# A nanobody against a surface-adhesin protein E-like domain

A tryptophan lies where a β-strand gives way to a glutamate-rich loop in the target, a surface-adhesin protein E-like domain-containing protein from *Propionivibrio*. Around it, nonpolar and acidic side chains form the site for a ranked series of nanobody variants. Every structure and every effect on binding described here is computed rather than measured.

Target sequence: MKISRRIAGVLLLLLASASARAEWQELSRFDDGMRVYVDRASVRREGDTGQVLHLVRWAEPQEEEGQPAYRSTVVRTVYDCINKRERYLSSLSFTGPMGDGIKVAADGQEAERWYTISEASMEEALWKVACQVR

Starting nanobody: QLQLVESGGGLVQAGGSLRLSCTASGFARVRGWFRQGPGKEREFVASIRRSGGGTKYADSVKGRFTISRDNAKNTLYLQMNSLKSEDTAVYYCAASRFGSYSDINSYYYWGKGTRVTVSS

Modelled complex:
């Protein structure tokens, strides 16, 4: 029996398990105590675009009518790697500060418009991650 | 269907004041003011939480502009004092997807805008 079949299967499973772990890396801090994190493992490139998840950690609990307060929001954004633009895809809001606790809101209505990304912005830092620019 | 209507724009001399209003037929996520000057990108001006706290301002307007909200009237306001020629723009109110956030990408619905012209 060839060892290569079992070794390849085990290595792929271990690599998939390691690569599937979410790890939030702090990207920005704001004066009001809000923080933004990125999940580098969430990057997906498709041609001239890249997607990445970022997390907003709110300084204060956010209250919306008819739901529990949320303390974090995970946002999926697609980036134009050629023209340096961003477009909203979806978000999930959670009762915990780091995408933890109970999911209390979801929004899947993609934006139709692209927005230009300013130099030296938090959005540029996210764009660099999504587009894998050094 | 959400409908946003801005009003209160006009021509004003530098140093003057204007108060912009934004009324909405739909509720609750109308939280931000943005503006677009001649030849410029649309930029953040101010935001406020639905509860009326948590105000945020662009550095260029801090101390001169005040955002406020009247939830009973479903109306968002922008009080603009000490106006400068640089404040000349079309002003937009906008509804956010979540929280009170300065990122334009977090806003999903927009009014048609009201023009403010500041002359010297």
């Amino acid at each position: 029996m060839k060892i290569s079949r079992r070794i390849a299967g085990v290595l792929l499973l271990l690599l998939a398990s390691a690569s599937a772990r979410a790890e939030w890396q702090e990207l920005s801090r704001f004066d009001d105590g809000m923080r933004v994190y990125v999940d580098r493992a969430s990057v997906r490139r498709e041609g001239d675009t890249g997607q990445v998840l970022h997390l907003v950690r709110w300084a204060e609990p956010q209250e919306e009518e008819g739901q529990p307060a949320y303390r974090s929001t995970v946002v999926r954004t697609v980036y134009d790697c050629i023209n340096k633009r961003e477009r909203y895809l979806s978000s999930l809001s959670f009762t915990g500060p780091m995408g933890d606790g109970i999911k209390v809101a979801a929004d899947g209505q993609e934006a139709e418009r692209w927005y230009t990304i300013s130099e030296a912005s938090m959005e540029e830092a996210l764009w660099k991650v999504a587009c894998q620019v050094r | 269907q959400l409908q946003l209507v801005e009003s209160g724009g006009g021509l004003v001399q530098a140093g003057g004041s204007l108060r912009l209003s934004c009324t909405a037929s739909g509720f609750a996520r109308v939280r931000g003011w943005f503006r677009q000057g001649p030849g410029k990108e649309r930029e953040f001006v101010a935001s406020i939480r639905r509860s009326g706290g948590g105000t945020k301002y662009a550095d260029s307007v801090k101390g001169r502009f005040t955002i406020s909200r009247d939830n009973a009237k479903n109306t968002l306001y922008l009080q603009m004092n000490s106006l400068k020629s640089e404040d000349t723009a079309v002003y937009y109110c906008a509804a956010s997807r979540f929280g009170s956030y300065s990122d334009i990408n977090s806003y999903y619905y927009w009014g048609k805008g009201t023009r403010v012209t500041v002359s010297s």

Numbering runs sequentially along each chain and follows no antibody convention. Each variant is made from, and compared with, the working design, which is the best nanobody up to that point.

## Ser100Ala + Asn105Gly

Computed against the starting nanobody, Ser100Ala + Asn105Gly is strongly positive for binding. Binder Asn105 rests on target Glu86, Arg87 and Tyr88 and hydrogen-bonds to the Tyr88 backbone, whereas glycine only grazes this area. Position 100 brushes target Trp58 and Gln62 with either side chain.

Elsewhere, binder Arg49 meets target Gln62, and binder Tyr101 gains a hydrogen bond to target His54. Removing the asparagine may let the binder's loop settle better, though neither edit is tested alone. Both are carried forward.

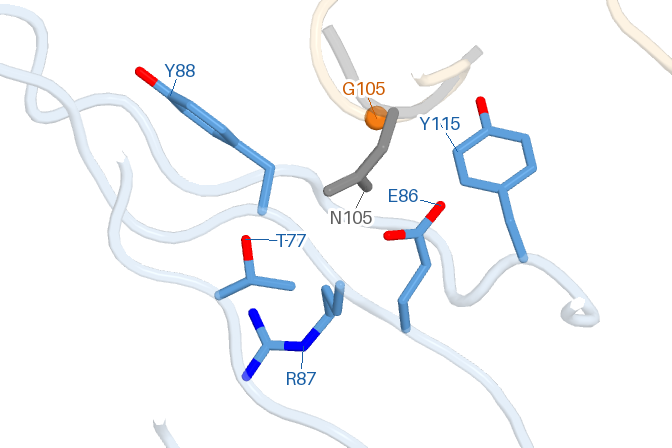
Asn105Gly beside target Glu86, Arg87, Tyr88 and Tyr115, with the old side chain in gray, the new in orange and target residues in blue. The close-ups each come from a single predicted structure, whose polar contacts are dashed; the text goes by what most predictions agree on, which may be fewer bonds.

## Gly54Leu + Phe98Tyr

If Gly54Leu + Phe98Tyr is made, binding is likely to be much poorer. Binder Phe98 lies against target Trp58, Thr73, Val75 and Ser91. The variant docks differently, with Tyr98 hydrogen-bonded to target His54 and touching Val56, Trp58 and Val75. Leu54 finds no lasting partner where glycine skimmed target Asp32. The added hydroxyl may suit the phenylalanine's largely nonpolar seat poorly.

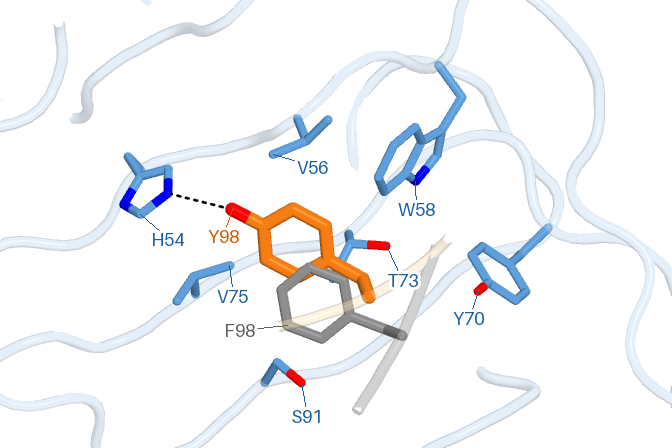
Phe98Tyr among target His54, Val56, Trp58, Thr73 and Val75.

## Arg50Tyr + Asp103Asn

Arg50Tyr + Asp103Asn marks a large predicted regression from the working design. Binder Arg50 gives up its salt bridge to target Glu65. Asn103 removes a negative charge near target Glu86 and Glu123, which ought to help, but the pose shifts and neither new side chain holds a contact. The lost ion pair may outweigh that relief.

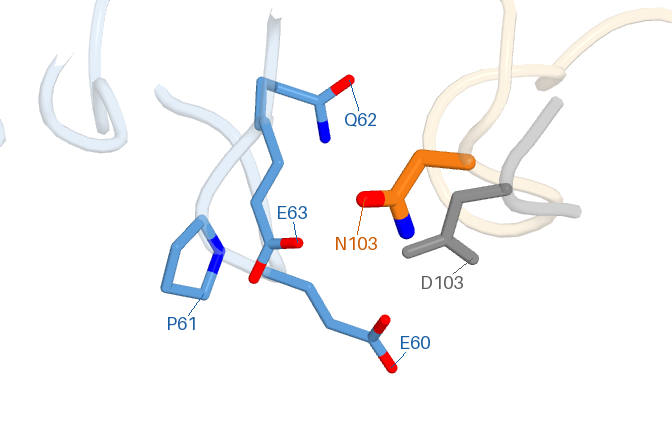
Asp103Asn with the old binder laid onto the new pose, near target Glu60, Pro61, Gln62 and Glu63.

## Arg50Tyr + Phe98Ile + Ile104Met

The computed effect of Arg50Tyr + Phe98Ile + Ile104Met on binding is strongly negative. The edits replace the arginine paired with target Glu65, the ring beside target Trp58 and the isoleucine on target Tyr115. The variant cannot be placed reliably on the target, so its contacts are unknown and the loss cannot be divided among the edits.

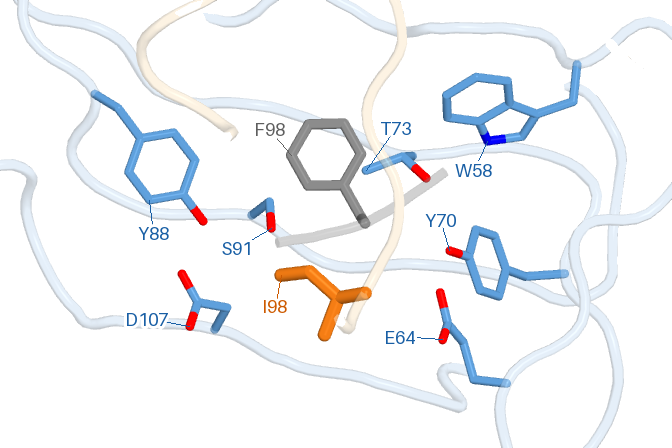
Phe98Ile with the variant laid onto the earlier pose, among target Trp58, Tyr70, Thr73 and Ser91.

## Arg97Gly

With Arg97Gly, binding is likely to be far poorer. Binder Arg97 lies against target Tyr88, forms a salt bridge with Asp107 and hydrogen-bonds to the backbone of Gln109. Glycine has no side chain for these jobs, and no dependable pose emerges. This single edit points to the arginine as an anchor, although added loop flexibility may also matter.

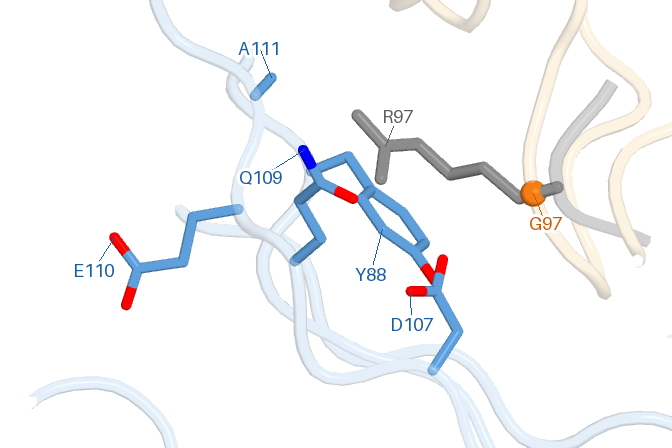
Arg97Gly beside target Tyr88, Asp107 and Gln109.

## Gly99Lys + Asp103Thr + Ile104Arg

Gly99Lys + Asp103Thr + Ile104Arg is predicted to fall far behind the working design. The backbone hydrogen bond from binder Gly99 to target Tyr70 gives way to lysine contacts with target Glu64 and the Glu63 backbone. Thr103 has no stable partner, and position 104 moves from target Tyr115 to Phe30 and Met122.

In the shifted pose, binder Arg31 also loses its salt bridge to target Glu64. Extra positive charge is apparently not enough, even on an acidic surface.

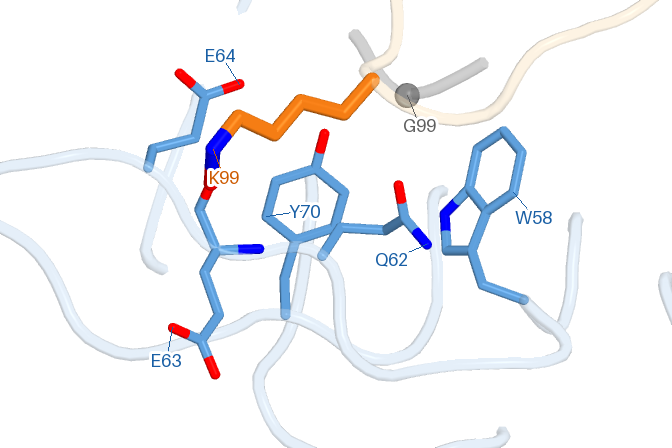
Gly99Lys near target Trp58, Glu63, Glu64 and Tyr70.

## Arg97Lys + Phe98Tyr

Set against the working design, Arg97Lys + Phe98Tyr is computed to be strongly negative for binding. Both edits are conservative, yet no credible pose results. Lysine keeps the charge but lacks the flat guanidinium group that may help arginine engage target Tyr88, Asp107 and Gln109 together. Tyrosine again adds a hydroxyl to the ring facing target Trp58 and Val75. Either could be responsible.

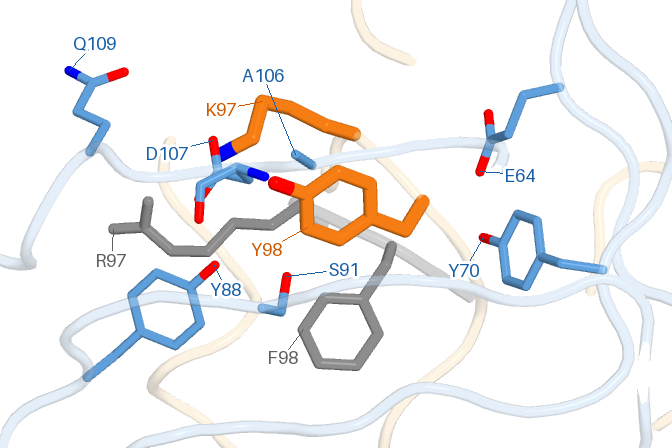
Arg97Lys + Phe98Tyr laid onto the earlier pose, with target Tyr70, Tyr88, Ser91, Asp107 and Gln109.

## Lys56Arg + Asp103Trp + Ile104Lys

If Lys56Arg + Asp103Trp + Ile104Lys is made, binding is likely to be better. Binder Asp103 holds a negative charge close to target Glu86 and Glu123. Tryptophan removes it, spreads across target His54, Val75, Glu86, Tyr88, Met122 and Glu123, and hydrogen-bonds to Glu86. An indole suits such a mixed patch, offering a broad nonpolar face and an NH donor.

Binder Arg56 keeps the salt bridge to target Asp32, Lys104 stays on target Tyr115, and binder Arg29 gains a salt bridge to target Glu64, while the hydrogen bond from binder Tyr101 to target His54 disappears. The contacts change most at position 103, but the gain belongs to the edits as a set. All three enter the working design.

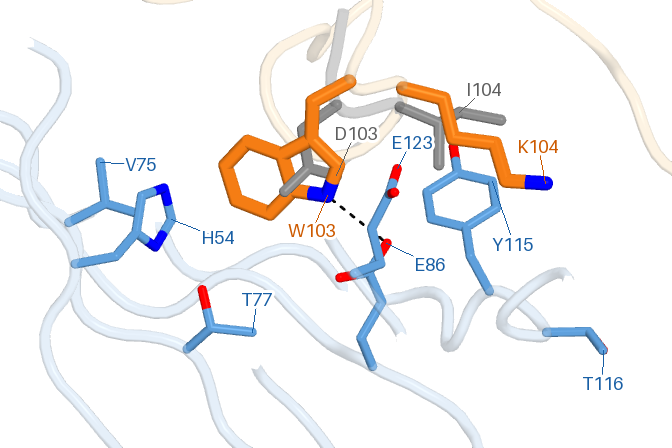
Asp103Trp + Ile104Lys with target His54, Val75, Glu86, Tyr115 and Glu123.

## Arg56Tyr + Phe98Tyr

Arg56Tyr + Phe98Tyr is a steep regression in modelled binding. Tyr56 loses the salt bridge to target Asp32 and gains nothing steady in return. Tyr98 keeps target Thr73, Val75 and Ser91 but trades Trp58 and Tyr70 for Tyr88. As the pose moves, binder Arg97 loses its hold on target Tyr88 and Gln109, so the disturbance extends beyond the edited positions.

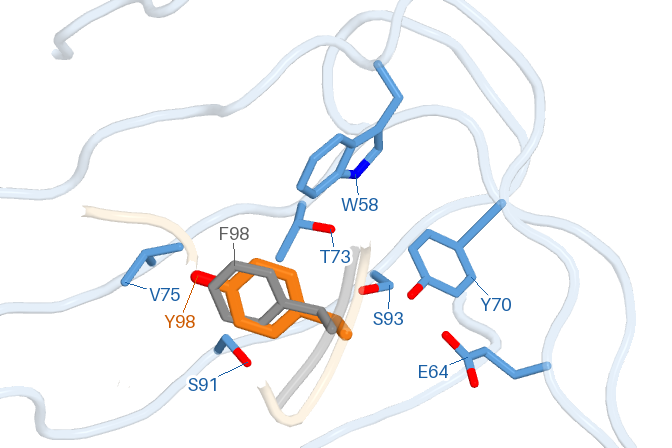
Phe98Tyr with target Trp58, Tyr70, Thr73, Val75 and Ser91.

## Arg97Ile

The computed outcome of Arg97Ile is strongly negative for binding. Short, branched and uncharged, the isoleucine side chain can supply neither the salt bridge to target Asp107 nor the hydrogen bond to target Gln109. Its placement is too uncertain to show whether any contact with target Tyr88 survives.

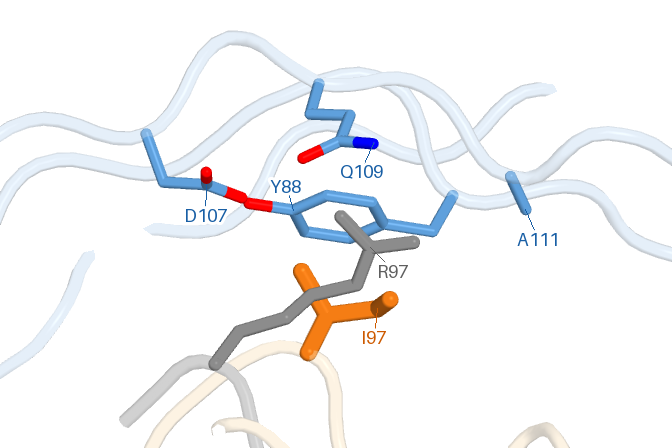
Arg97Ile beside target Tyr88, Asp107, Gln109 and Ala111.

## Arg97Lys + Trp103Gly

After Arg97Lys + Trp103Gly, binding is expected to be much poorer. Glycine removes the whole indole from the patch around target Val75, Glu86 and Met122, while lysine alters the group presented to target Asp107. No trustworthy pose is available to explain the result, and the cost of lysine alone remains unknown.

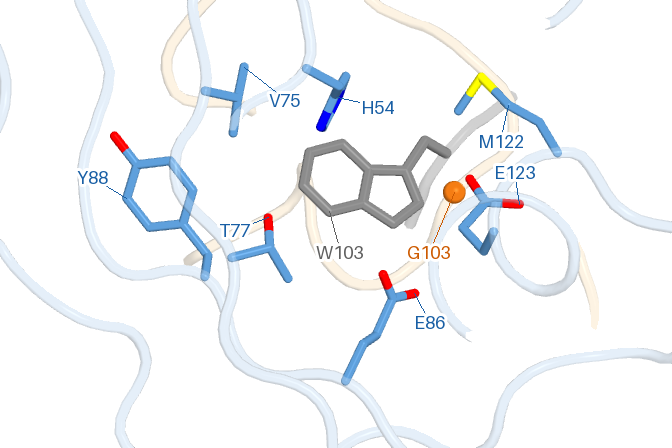
Trp103Gly among target His54, Val75, Glu86, Tyr88, Met122 and Glu123.

## Lys104Ile

Lys104Ile is a predicted improvement on the working design. Both side chains lie against target Tyr115, so the local contacts do not explain the difference. Isoleucine may offer the ring a better nonpolar surface, and an unfavorable approach between binder Asp59 and target Asp31 also disappears. The edit restores the starting residue and is carried forward.

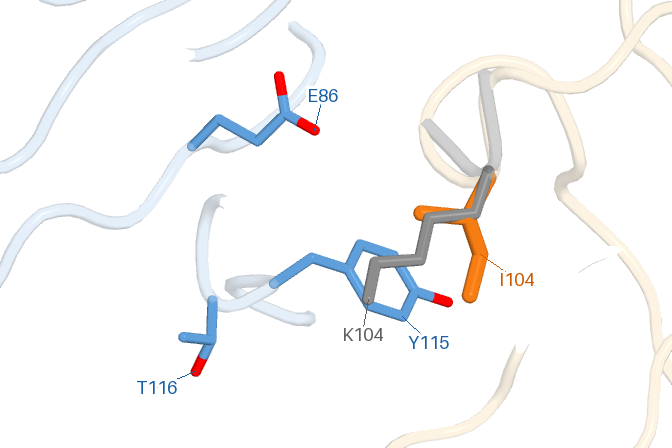
Lys104Ile beside target Glu86, Tyr115 and Thr116.

## Tyr101Thr + Gly105Leu

Computed against the updated working design, Tyr101Thr + Gly105Leu is heavily negative for binding. Binder Tyr101 covers target Phe30, Met34, Val56 and Trp58, whereas the smaller threonine scarcely reaches Asp32 and Trp58. Leu105 settles on target Tyr115, but the pose shifts, breaking the salt bridges from binder Arg31 to target Glu64 and from binder Arg56 to target Asp32. Lost aromatic surface and added bulk may both contribute.

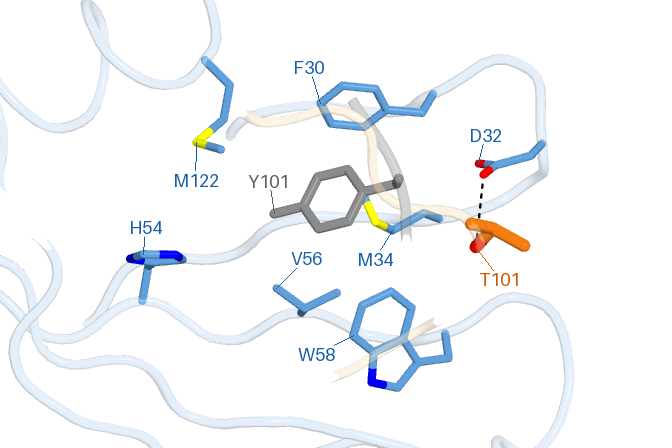
Tyr101Thr with target Phe30, Asp32, Met34, Val56 and Trp58.

## Arg49Ser + Gly105Lys

If Arg49Ser + Gly105Lys is made, binding is likely to be far weaker. Ser49 loses the arginine's glancing contact with target Glu60, Pro61 and Gln62. Lys105 gains contact with target Thr77 and a salt bridge to Glu86, yet binder Phe98, Tyr101 and Trp103 part from target Tyr70, Phe30 and Val75, respectively. A side chain at 105 may win contacts of its own at the expense of its aromatic neighbors.

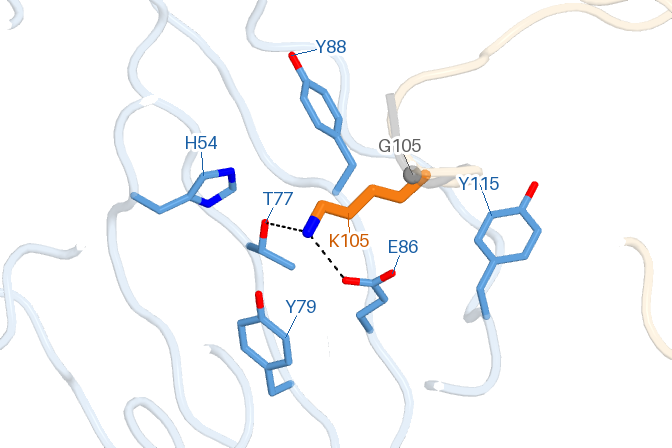
Gly105Lys near target Thr77, Glu86, Tyr88 and Tyr115.

## Gly99Phe

Gly99Phe is a large step back in predicted binding. The backbone hydrogen bond to target Tyr70 survives, and the new ring touches target Gln62. However, neighboring binder Phe98 loses target Tyr70 and Val75. Glycine's small size or backbone freedom probably helps that ring seat fully.

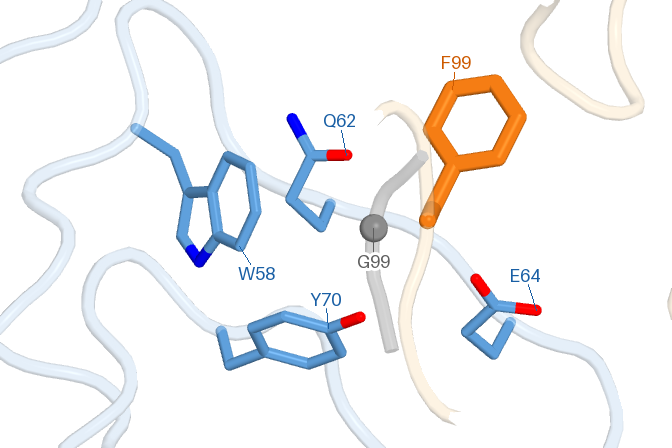
Gly99Phe beside target Trp58, Gln62, Glu64 and Tyr70.

## Arg97Leu

Relative to the working design, Arg97Leu has a strongly negative computed effect on binding. Leucine rests against target Tyr88 and Asp107, but the salt bridge and the hydrogen bond to target Gln109 are gone. Binder Tyr101 also exchanges target Phe30 for Met122. Nonpolar contact alone seems unable to replace the arginine's polar interactions.

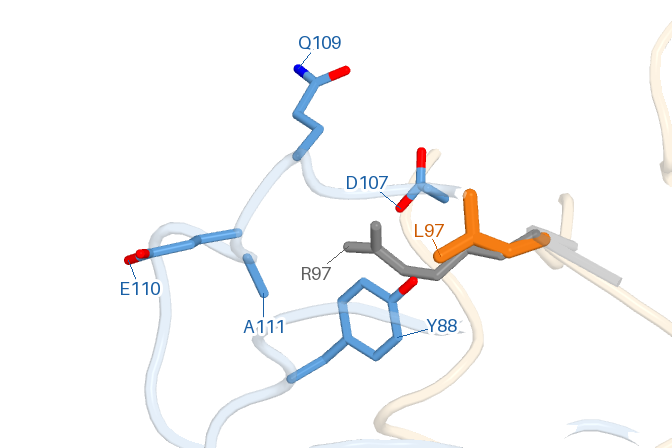
Arg97Leu with target Tyr88, Asp107 and Gln109.

## Arg97Lys + Tyr101Glu

With Arg97Lys + Tyr101Glu, binding is likely to be much poorer. The arginine facing target Asp107 is replaced again, and a carboxylate takes the place of the ring on target Phe30, Met34, Val56 and Trp58. Burying a charge there should be costly, but the variant has no reliable pose to confirm that explanation.

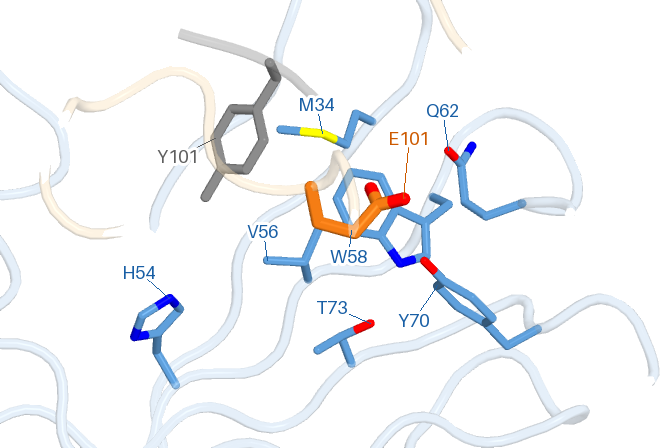
Tyr101Glu with the variant laid onto the earlier pose, near target Met34, His54, Val56 and Trp58.

## What the target asks of a binder

The best design of the series carries Lys56Arg + Ser100Ala + Asp103Trp + Asn105Gly. It is predicted to bind far better than the starting nanobody, and its interface is modelled with confidence.

Final nanobody: QLQLVESGGGLVQAGGSLRLSCTASGFARVRGWFRQGPGKEREFVASIRRSGGGTRYADSVKGRFTISRDNAKNTLYLQMNSLKSEDTAVYYCAASRFGAYSWIGSYYYWGKGTRVTVSS

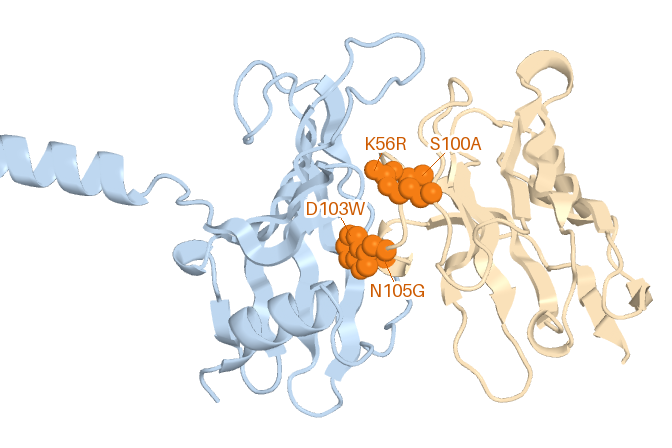
The final complex, with the target in pale blue, the binder in pale orange and side chains that differ from the start as orange spheres.

The predictions favor a binder loop that lays aromatic rings across the target's strands. Phe98 sits against target Trp58, Tyr70 and Val75, and Tyr101 covers the nonpolar patch around target Phe30, Met34 and Val56. Trp103 occupies the mixed surface by target Glu86 and Met122, where an aspartate faces like charges. Because these positions change only alongside others, their individual contributions are inferred.

Single edits give firmer support to arginine at binder position 97, which joins target Tyr88, Asp107 and Gln109, to glycine at 99, and to isoleucine over lysine at 104. Glycine also appears preferable at 105. Around this core, binder Arg29 and Arg31 pair with target Glu64, Arg50 with target Glu65, and Arg56 with target Asp32.

The predictions disfavor variants that replace Arg97, alter Phe98 even by a hydroxyl, remove the rings at 101 or 103, add bulk at 99 or 105, or exchange the salt-bridging arginines at 50 or 56 for tyrosine. On this surface, a new contact seems to be worth little if it unseats the aromatic core.